The target was a CheW-like domain-containing protein from Enterocloster, possibly just one domain of it.

Target sequence: MEKGICIFGRESAMKESFLCYESGDSLFLIMLDAVLHILEAPADGQECVKFQDHEIPVQDFCRRFGGCPREESRYAVLLKAGDRLGGFLAEQILGVCELEVESFKVLPREVRGQANAFLQEAVWVETAGSYGFLVDSEKLF

Starting minibinder: MSSASELAEKLRALVKKVDNGELSPDEMREGFRELSKEFKEYLDEDDEYAALYIYLKAYKIKVLQ

This is the structural model for those sequences.
């Protein structure tokens, strides 16, 4: 890094790329490097999708976490977490955003629990005008 | 009182009803949805509404499991 061009202090400003998606009335983020593939959502009632030689379990976030008014989940987002594969259903893929990890806010301790352990942080997503919640793919499965 | 104070009071009241088991799942979802809409009119990256909104969303996921 050339210090003559940059204001010192930028060495802590680590940017990462995230897939930004919507499920129910909430905005979610997952590290892009955890995303294996995006497919059409499976038929209602199916809990797995096939990808190459794998049968990958998927979670319906809308049904599981909010029971928002039913919108057809359009996508299955497949993830890798170490040597495990999994996924979730999404209503809308908003795109990729680059965010500074230092801008993430830890969830208040009193609202953390086992049911939302896969969410630990939130961040302002400028293009959506709202807060998105960081999904830890290794805690989904 | 301020809009943030009003929303904090509404959030507290909703949480109390949910914790007391006074609402069905559908009533909880409706309450969360309506309050979320109110927050979105005031959200900004660095304002006082952020902490309350984050609380609301995390709490919703915690209790609608």
């Amino acid at each position: 890094m050339e210090k003559g061009i940059c204001i010192f202090g930028r060495e802590s400003a680590m940017k990462e790329s995230f897939l930004c998606y919507e499920s129910g009335d909430s905005l979610f983020l997952i590290m892009l490097d955890a995303v294996l593939h995006i497919l059409e959502a499976p038929a209602d009632g199916q809990e797995c999708v096939k990808f190459q030689d794998h049968e990958i379990p998927v979670q319906d976030f809308c049904r599981r976490f909010g029971g928002c008014p039913r919108e057809e989940s359009r996508y299955a987002v497949l993830l890798k977490a170490g040597d495990r594969l999994g996924g979730f259903l999404a209503e809308q893929i908003l795109g990729v955003c680059e965010l500074e990890v230092e801008s993430f806010k830890v969830l208040p301790r009193e609202v953390r629990g086992q049911a939302n352990a896969f969410l630990q942080e939130a961040v302002w997503v400028e293009t959506a005008g709202s807060y998105g919640f960081l999904v830890d793919s290794e805690k989904l499965f | 009182m301020s809009s943030a104070s009003e929303l904090a009071e509404k959030l507290r009241a909703l949480v109390k009803k949910v914790d007391n088991g006074e609402l069905s799942p559908d009533e909880m979802r409706e309450g969360f949805r309506e309050l979320s809409k109110e927050f979105k009119e005031y959200l900004d990256e660095d304002d006082e509404y952020a902490a309350l909104y984050i609380y609301l969303k995390a709490y919703k996921i915690k209790v609608l499991q």

All structures and binding outcomes below were computed, and none was measured.

## Variant 1: I54F and Y55F

The I54F/Y55F variant was predicted to bind far less strongly than the running best, here the starting design. In binder helix 3, I54 had rested against target A122 and Y131, and Y55 against target E110 and V111. The variant could not be placed reliably, so neither the added bulk nor the missing hydroxyl could be blamed.

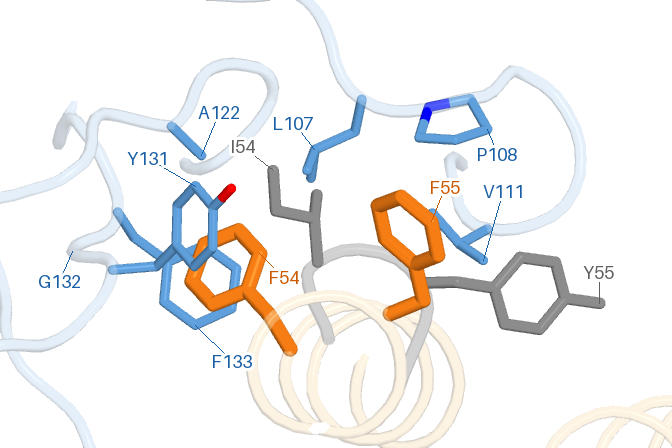
I54F and Y55F near target V111, A122 and Y131, with old side chains gray, new ones orange and target residues blue. Only one of the repeated predictions is pictured each time, with dashes for its possible hydrogen bonds; the text counts only contacts that most of the models share.

## Variant 2: K57Y

Bottom line on K57Y: poorer predicted binding. From helix 3, K57 had formed a salt bridge and a backbone hydrogen bond with target D25 while lying against target F133. The new binding geometry was uncertain, but tyrosine probably could not replace lysine's flexible stem and charged tip.

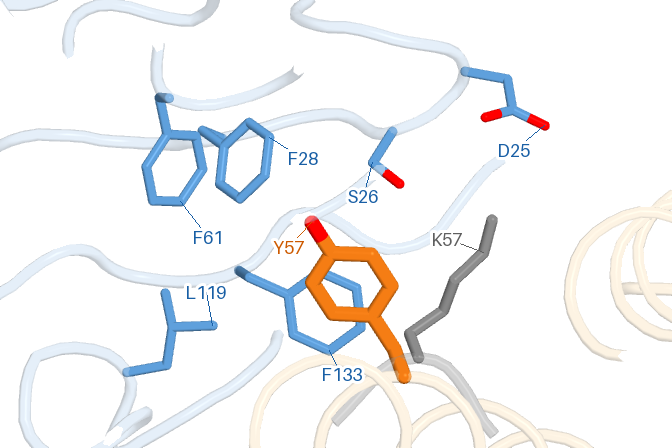
K57Y near target D25, S26 and F133.

## Variant 3: E45R and I54R

Versus the running best, E45R with I54R was predicted to bind worse. Binder loop residue E45 had touched target W124, near the like-charged E126. Arginine might have eased that repulsion, but I54R put a charge against target A122 and Y131, where a nonpolar group seemed more suitable. No dependable model emerged to separate these effects.

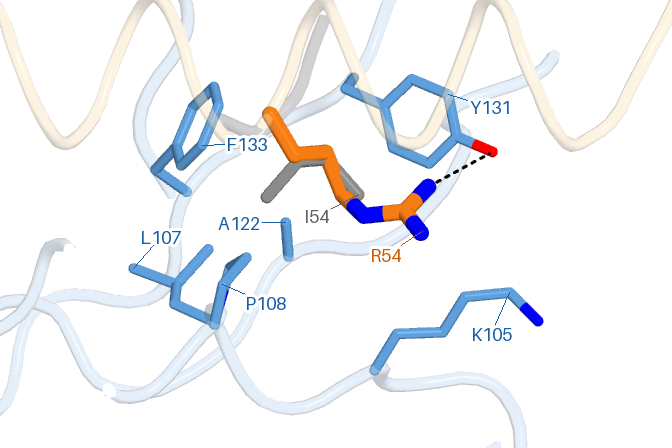
I54R near target K105, A122 and Y131.

## Variant 4: Y53L and A58Q

The Y53L/A58Q variant was expected to bind far less strongly than the running best. In helix 3, Y53 had hydrogen-bonded to target S130 and leaned on Y131, while A58 sat against target V111. Losing the ring or crowding alanine's space could have hurt, but the modelled complex was too uncertain to tell.

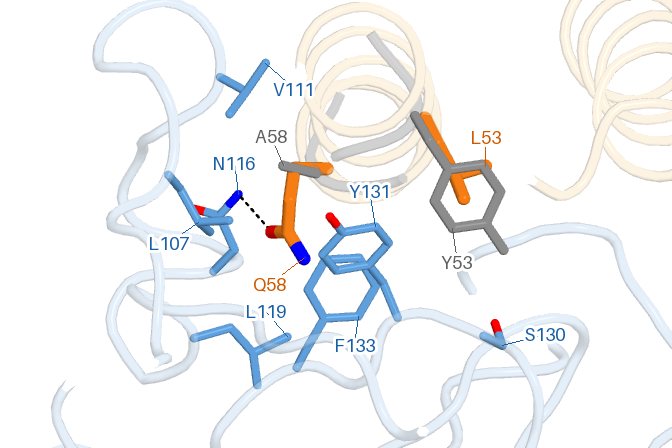
Y53L and A58Q near target V111, N116, S130 and Y131.

## Variant 5: A50Y

Bottom line on A50Y: weaker predicted binding. The methyl group of A50, in helix 3, had nestled against target Y131. Tyrosine may have been too large for the spot, though no reliable arrangement was found to confirm a clash.

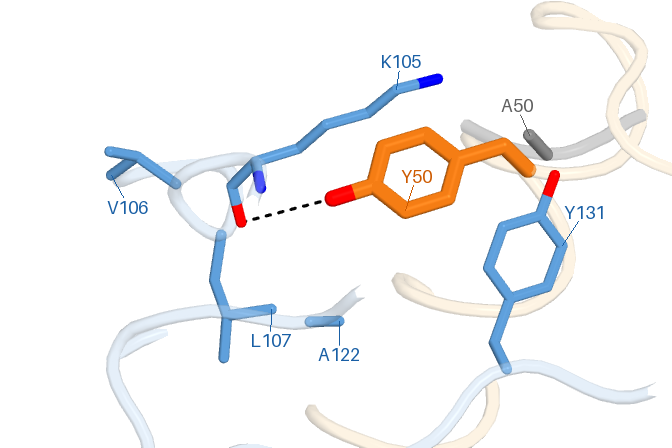
A50Y near target K105, A122 and Y131.

## Variant 6: Y55S and K57M

Versus the running best, Y55S with K57M was computed to bind worse. The mutations removed the ring that met target V111 and the charge that paired with target D25. Either loss could have mattered, and the variant's position on the target remained unclear.

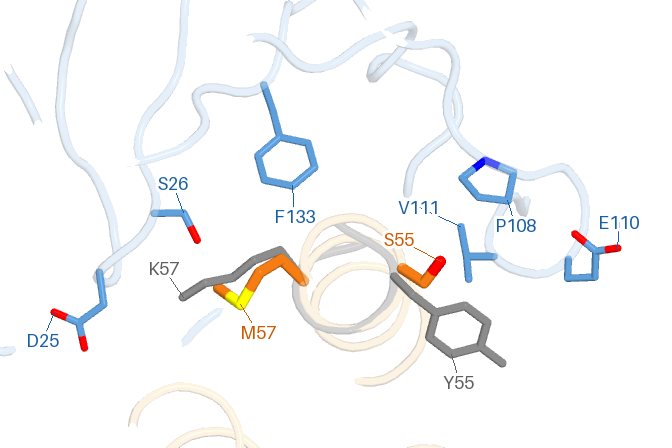
Y55S and K57M near target D25, V111 and F133.

## Variant 7: S36T and K60R

The S36T/K60R variant was predicted to bind about as strongly as the running best. In helix 2, threonine pressed against target D25, which serine had only grazed. In helix 3, arginine kept K60's salt bridge to D25 and added a hydrogen bond to target S26. The extra contacts brought no clear benefit, so the starting design stayed.

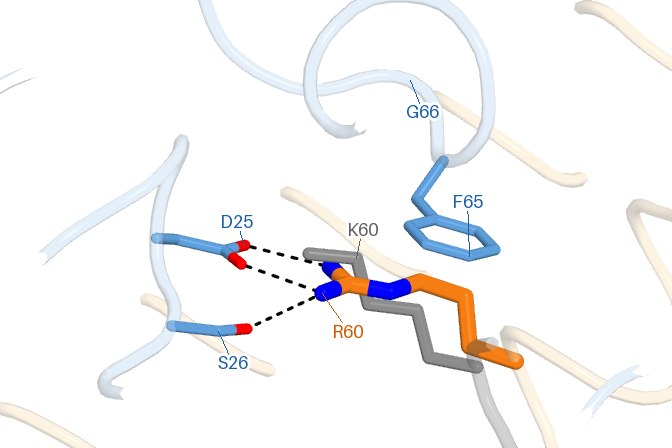
K60R near target D25 and S26.

## Variant 8: E45F

Bottom line on E45F: poorer computed binding. Phenylalanine still touched target W124 and removed the like-charge pairing with target E126, but the loop's backbone hydrogen bond to target Y131 disappeared. These mixed changes did not clearly explain the decline.

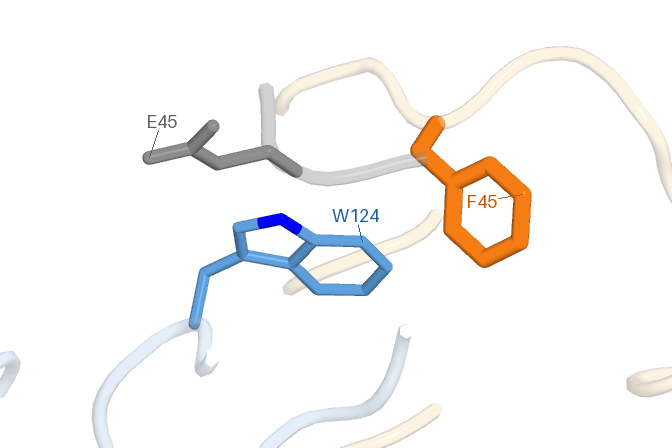
E45F beside target W124, with the old binder overlaid on the new pose.

## Variant 9: D44A and Y53F

Versus the running best, D44A with Y53F was predicted to bind better, and both were carried forward. Binder loop position 44 only brushed target W124 and Y131, before and after. F53 stayed against target Y131 but gave up the hydrogen bond to S130, and binder E45 lost its backbone bond to Y131. Both bonds were apparently dispensable. A less polar surface may have suited this aromatic patch, but neither mutation was tested alone.

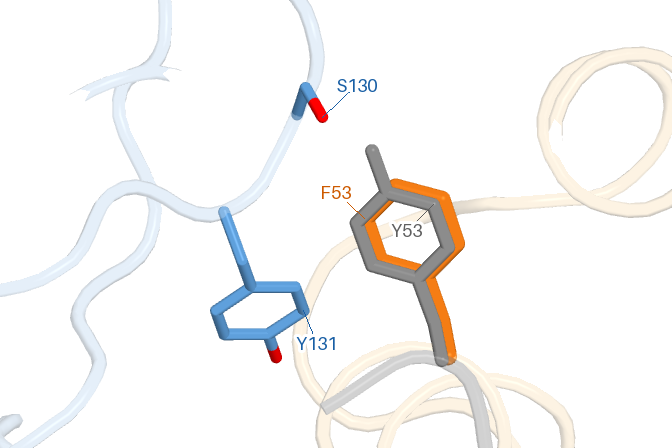
Y53F beside target S130 and Y131.

## Variant 10: E45W and K57Y

The E45W/K57Y variant was expected to bind far less strongly than the new running best. W45 reached target W124, S130 and Y131, but binder L43 lost its contacts with W124 and Y131. Y57 met target S26, F28 and F133 without lysine's hydrogen bond to the D25 backbone. The new aromatic contacts seemingly came at the expense of more useful ones.

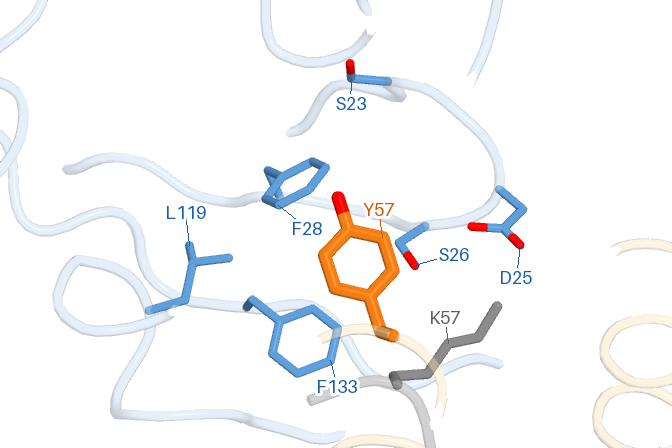
K57Y near target D25, S26, F28 and F133.

## Variant 11: Y55Q

Bottom line on Y55Q: much poorer predicted binding. Y55 had spanned target P108, E110 and V111, whereas glutamine reached only V111. Binder I54 and I61 also lost contact with target F133 and F118, respectively. A broad ring probably covered the proline and valine of this target loop better than a slender polar chain.

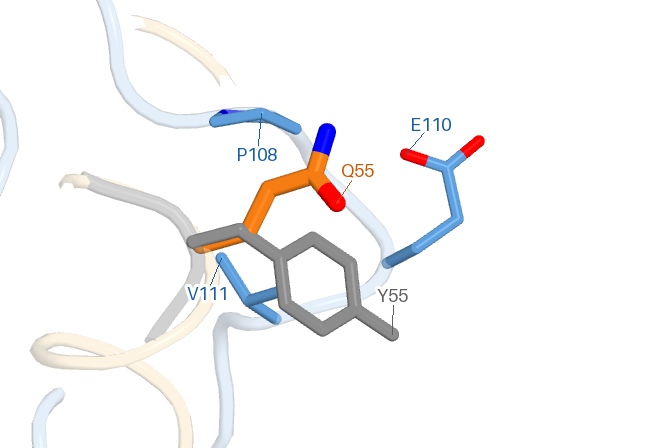
Y55Q beside target P108, E110 and V111.

## Variant 12: L43A

Versus the running best, L43A was computed to bind far worse. From helix 2, leucine had touched both target W124 and Y131. Alanine reached only Y131, and binder Y55 lost contact with target P108. Leucine's longer nonpolar side chain likely helped seat the binder against the two rings.

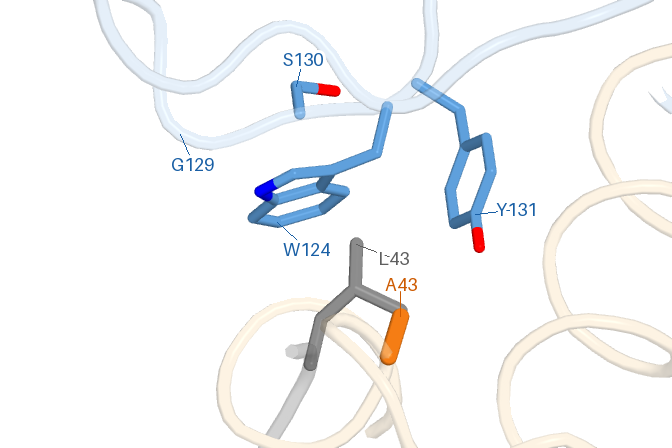
L43A near target W124 and Y131.

## Variant 13: Y55S and I61M

The Y55S/I61M variant was predicted to bind less strongly than the running best. Serine scarcely reached target P108 and V111. In helix 3, I61 had fitted among target F28, N116, F118 and L119, whereas methionine kept F28 and shifted toward F65 and F133. Losing the Y55 ring again was a plausible cause, leaving methionine's own effect unknown.

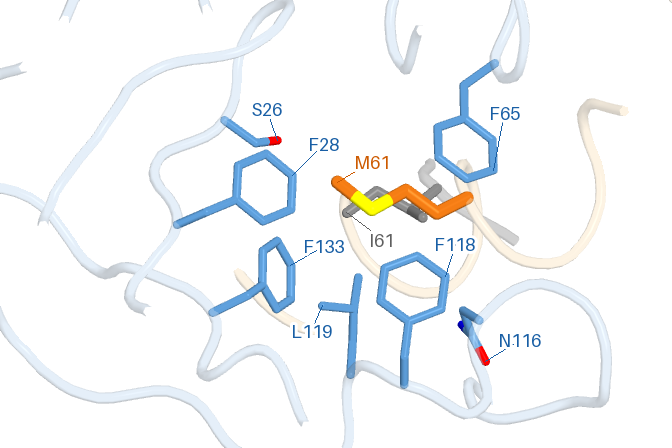
I61M among target F28, F65, F118, L119 and F133.

## Variant 14: Q65N

Bottom line on Q65N: improved predicted binding, making this the running best. At the binder's C-terminus, glutamine had only skimmed target R64 and A115. Asparagine hydrogen-bonded to R64 and the A115 backbone and lay against target F65, although binder I61 lost contact with target N116. Being one methylene shorter apparently positioned the amide better.

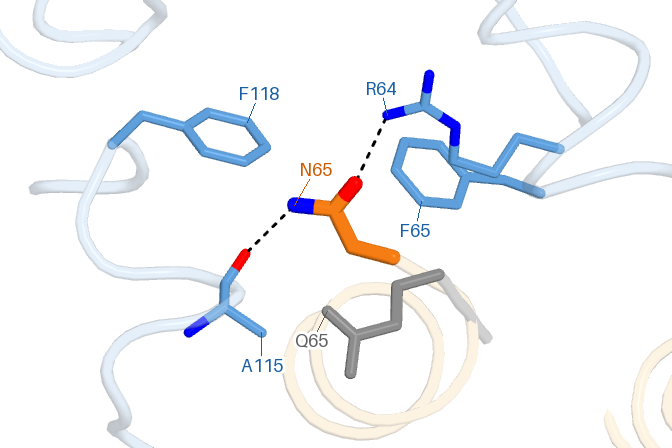
Q65N near target R64, F65 and A115.

## Variant 15: K57R and K62L

Versus the running best, K57R with K62L was expected to bind far worse. Arginine retained the charge and the contact with target F133, but lost the hydrogen bond to the target's D25 backbone. In helix 3, L62 kept lysine's contacts with target V111 and N116 and added G113. Charge alone may not have sufficed at position 57, though K62L could also have contributed.

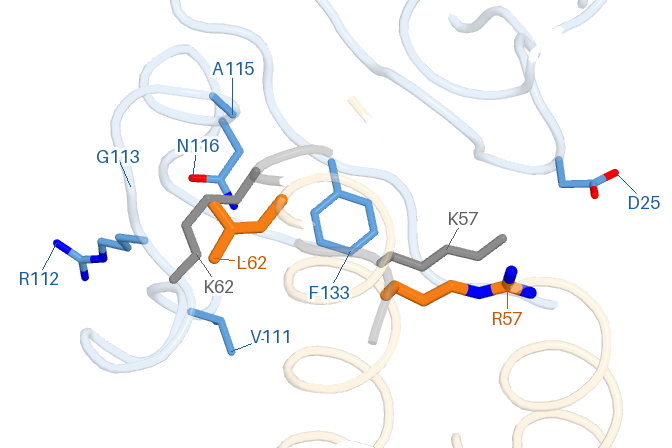
K57R and K62L near target D25, V111, N116 and F133.

## Variant 16: K62N and N65W

The K62N/N65W variant was predicted to bind less strongly than the running best. N62 kept target N116 but no longer reached V111. W65 spread across target Q59, F61, R64, F65, A115 and F118, yet made neither of N65's hydrogen bonds. The wider coverage apparently did not offset the combined losses.

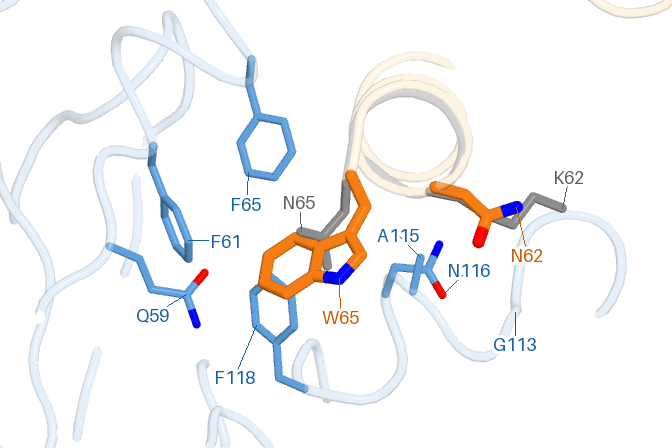
K62N and N65W near target F65, A115, N116 and F118.

## Variant 17: E30K and E41P

Bottom line on E30K with E41P: improved predicted binding, so both were kept. Neither helix 2 position touched the target consistently, before or after, though binder I61 gained contact with target F133. The contacts offered little explanation. Removing two negative charges, or a proline-induced change in the helix, might have acted indirectly.

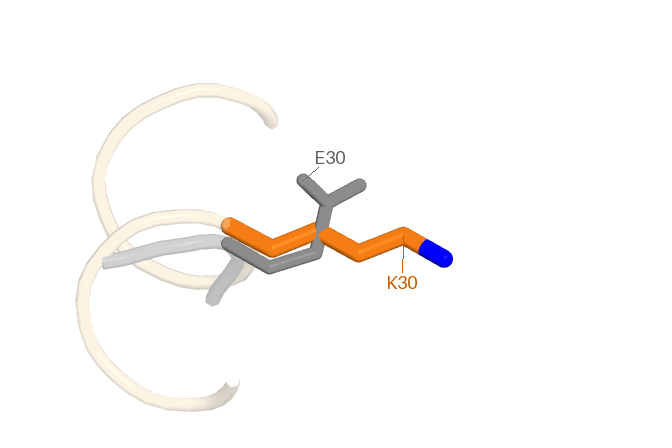
E30K, with no target residue close enough to be drawn.

## What the predictions favored

The best design overall was variant 17, carrying E30K, E41P, D44A, Y53F and Q65N. It was predicted to bind far better than the starting design, with a confidently modelled interface.

Final sequence: MSSASELAEKLRALVKKVDNGELSPDEMRKGFRELSKEFKPYLAEDDEYAALFIYLKAYKIKVLN

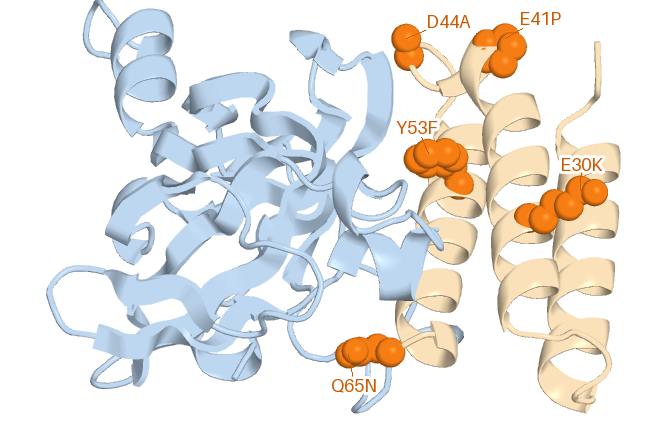
The final complex, with the target pale blue, the binder pale orange and mutated side chains as orange spheres.

Binder helix 3 carried most of the modelled interface. The predictions favored a small residue at binder position 50 against target Y131, a broad ring at 55 over target P108 and V111, and lysine at 57 between target D25 and F133. Outside that helix, they favored leucine at 43 against target W124 and a short amide at 65 bonding to target R64 and A115.

Binder F53, I54, A58 and I61 supplied further nonpolar packing, and K60 hydrogen-bonded to the target loop around D25. These positions were only mutated in pairs, so their requirements were less certain.

The predictions argued against shrinking binder L43, removing the Y55 ring, replacing K57, or putting bulky aromatics at 45 or 50. Extra contacts were no guarantee of stronger predicted binding, especially when they displaced ones that already fitted.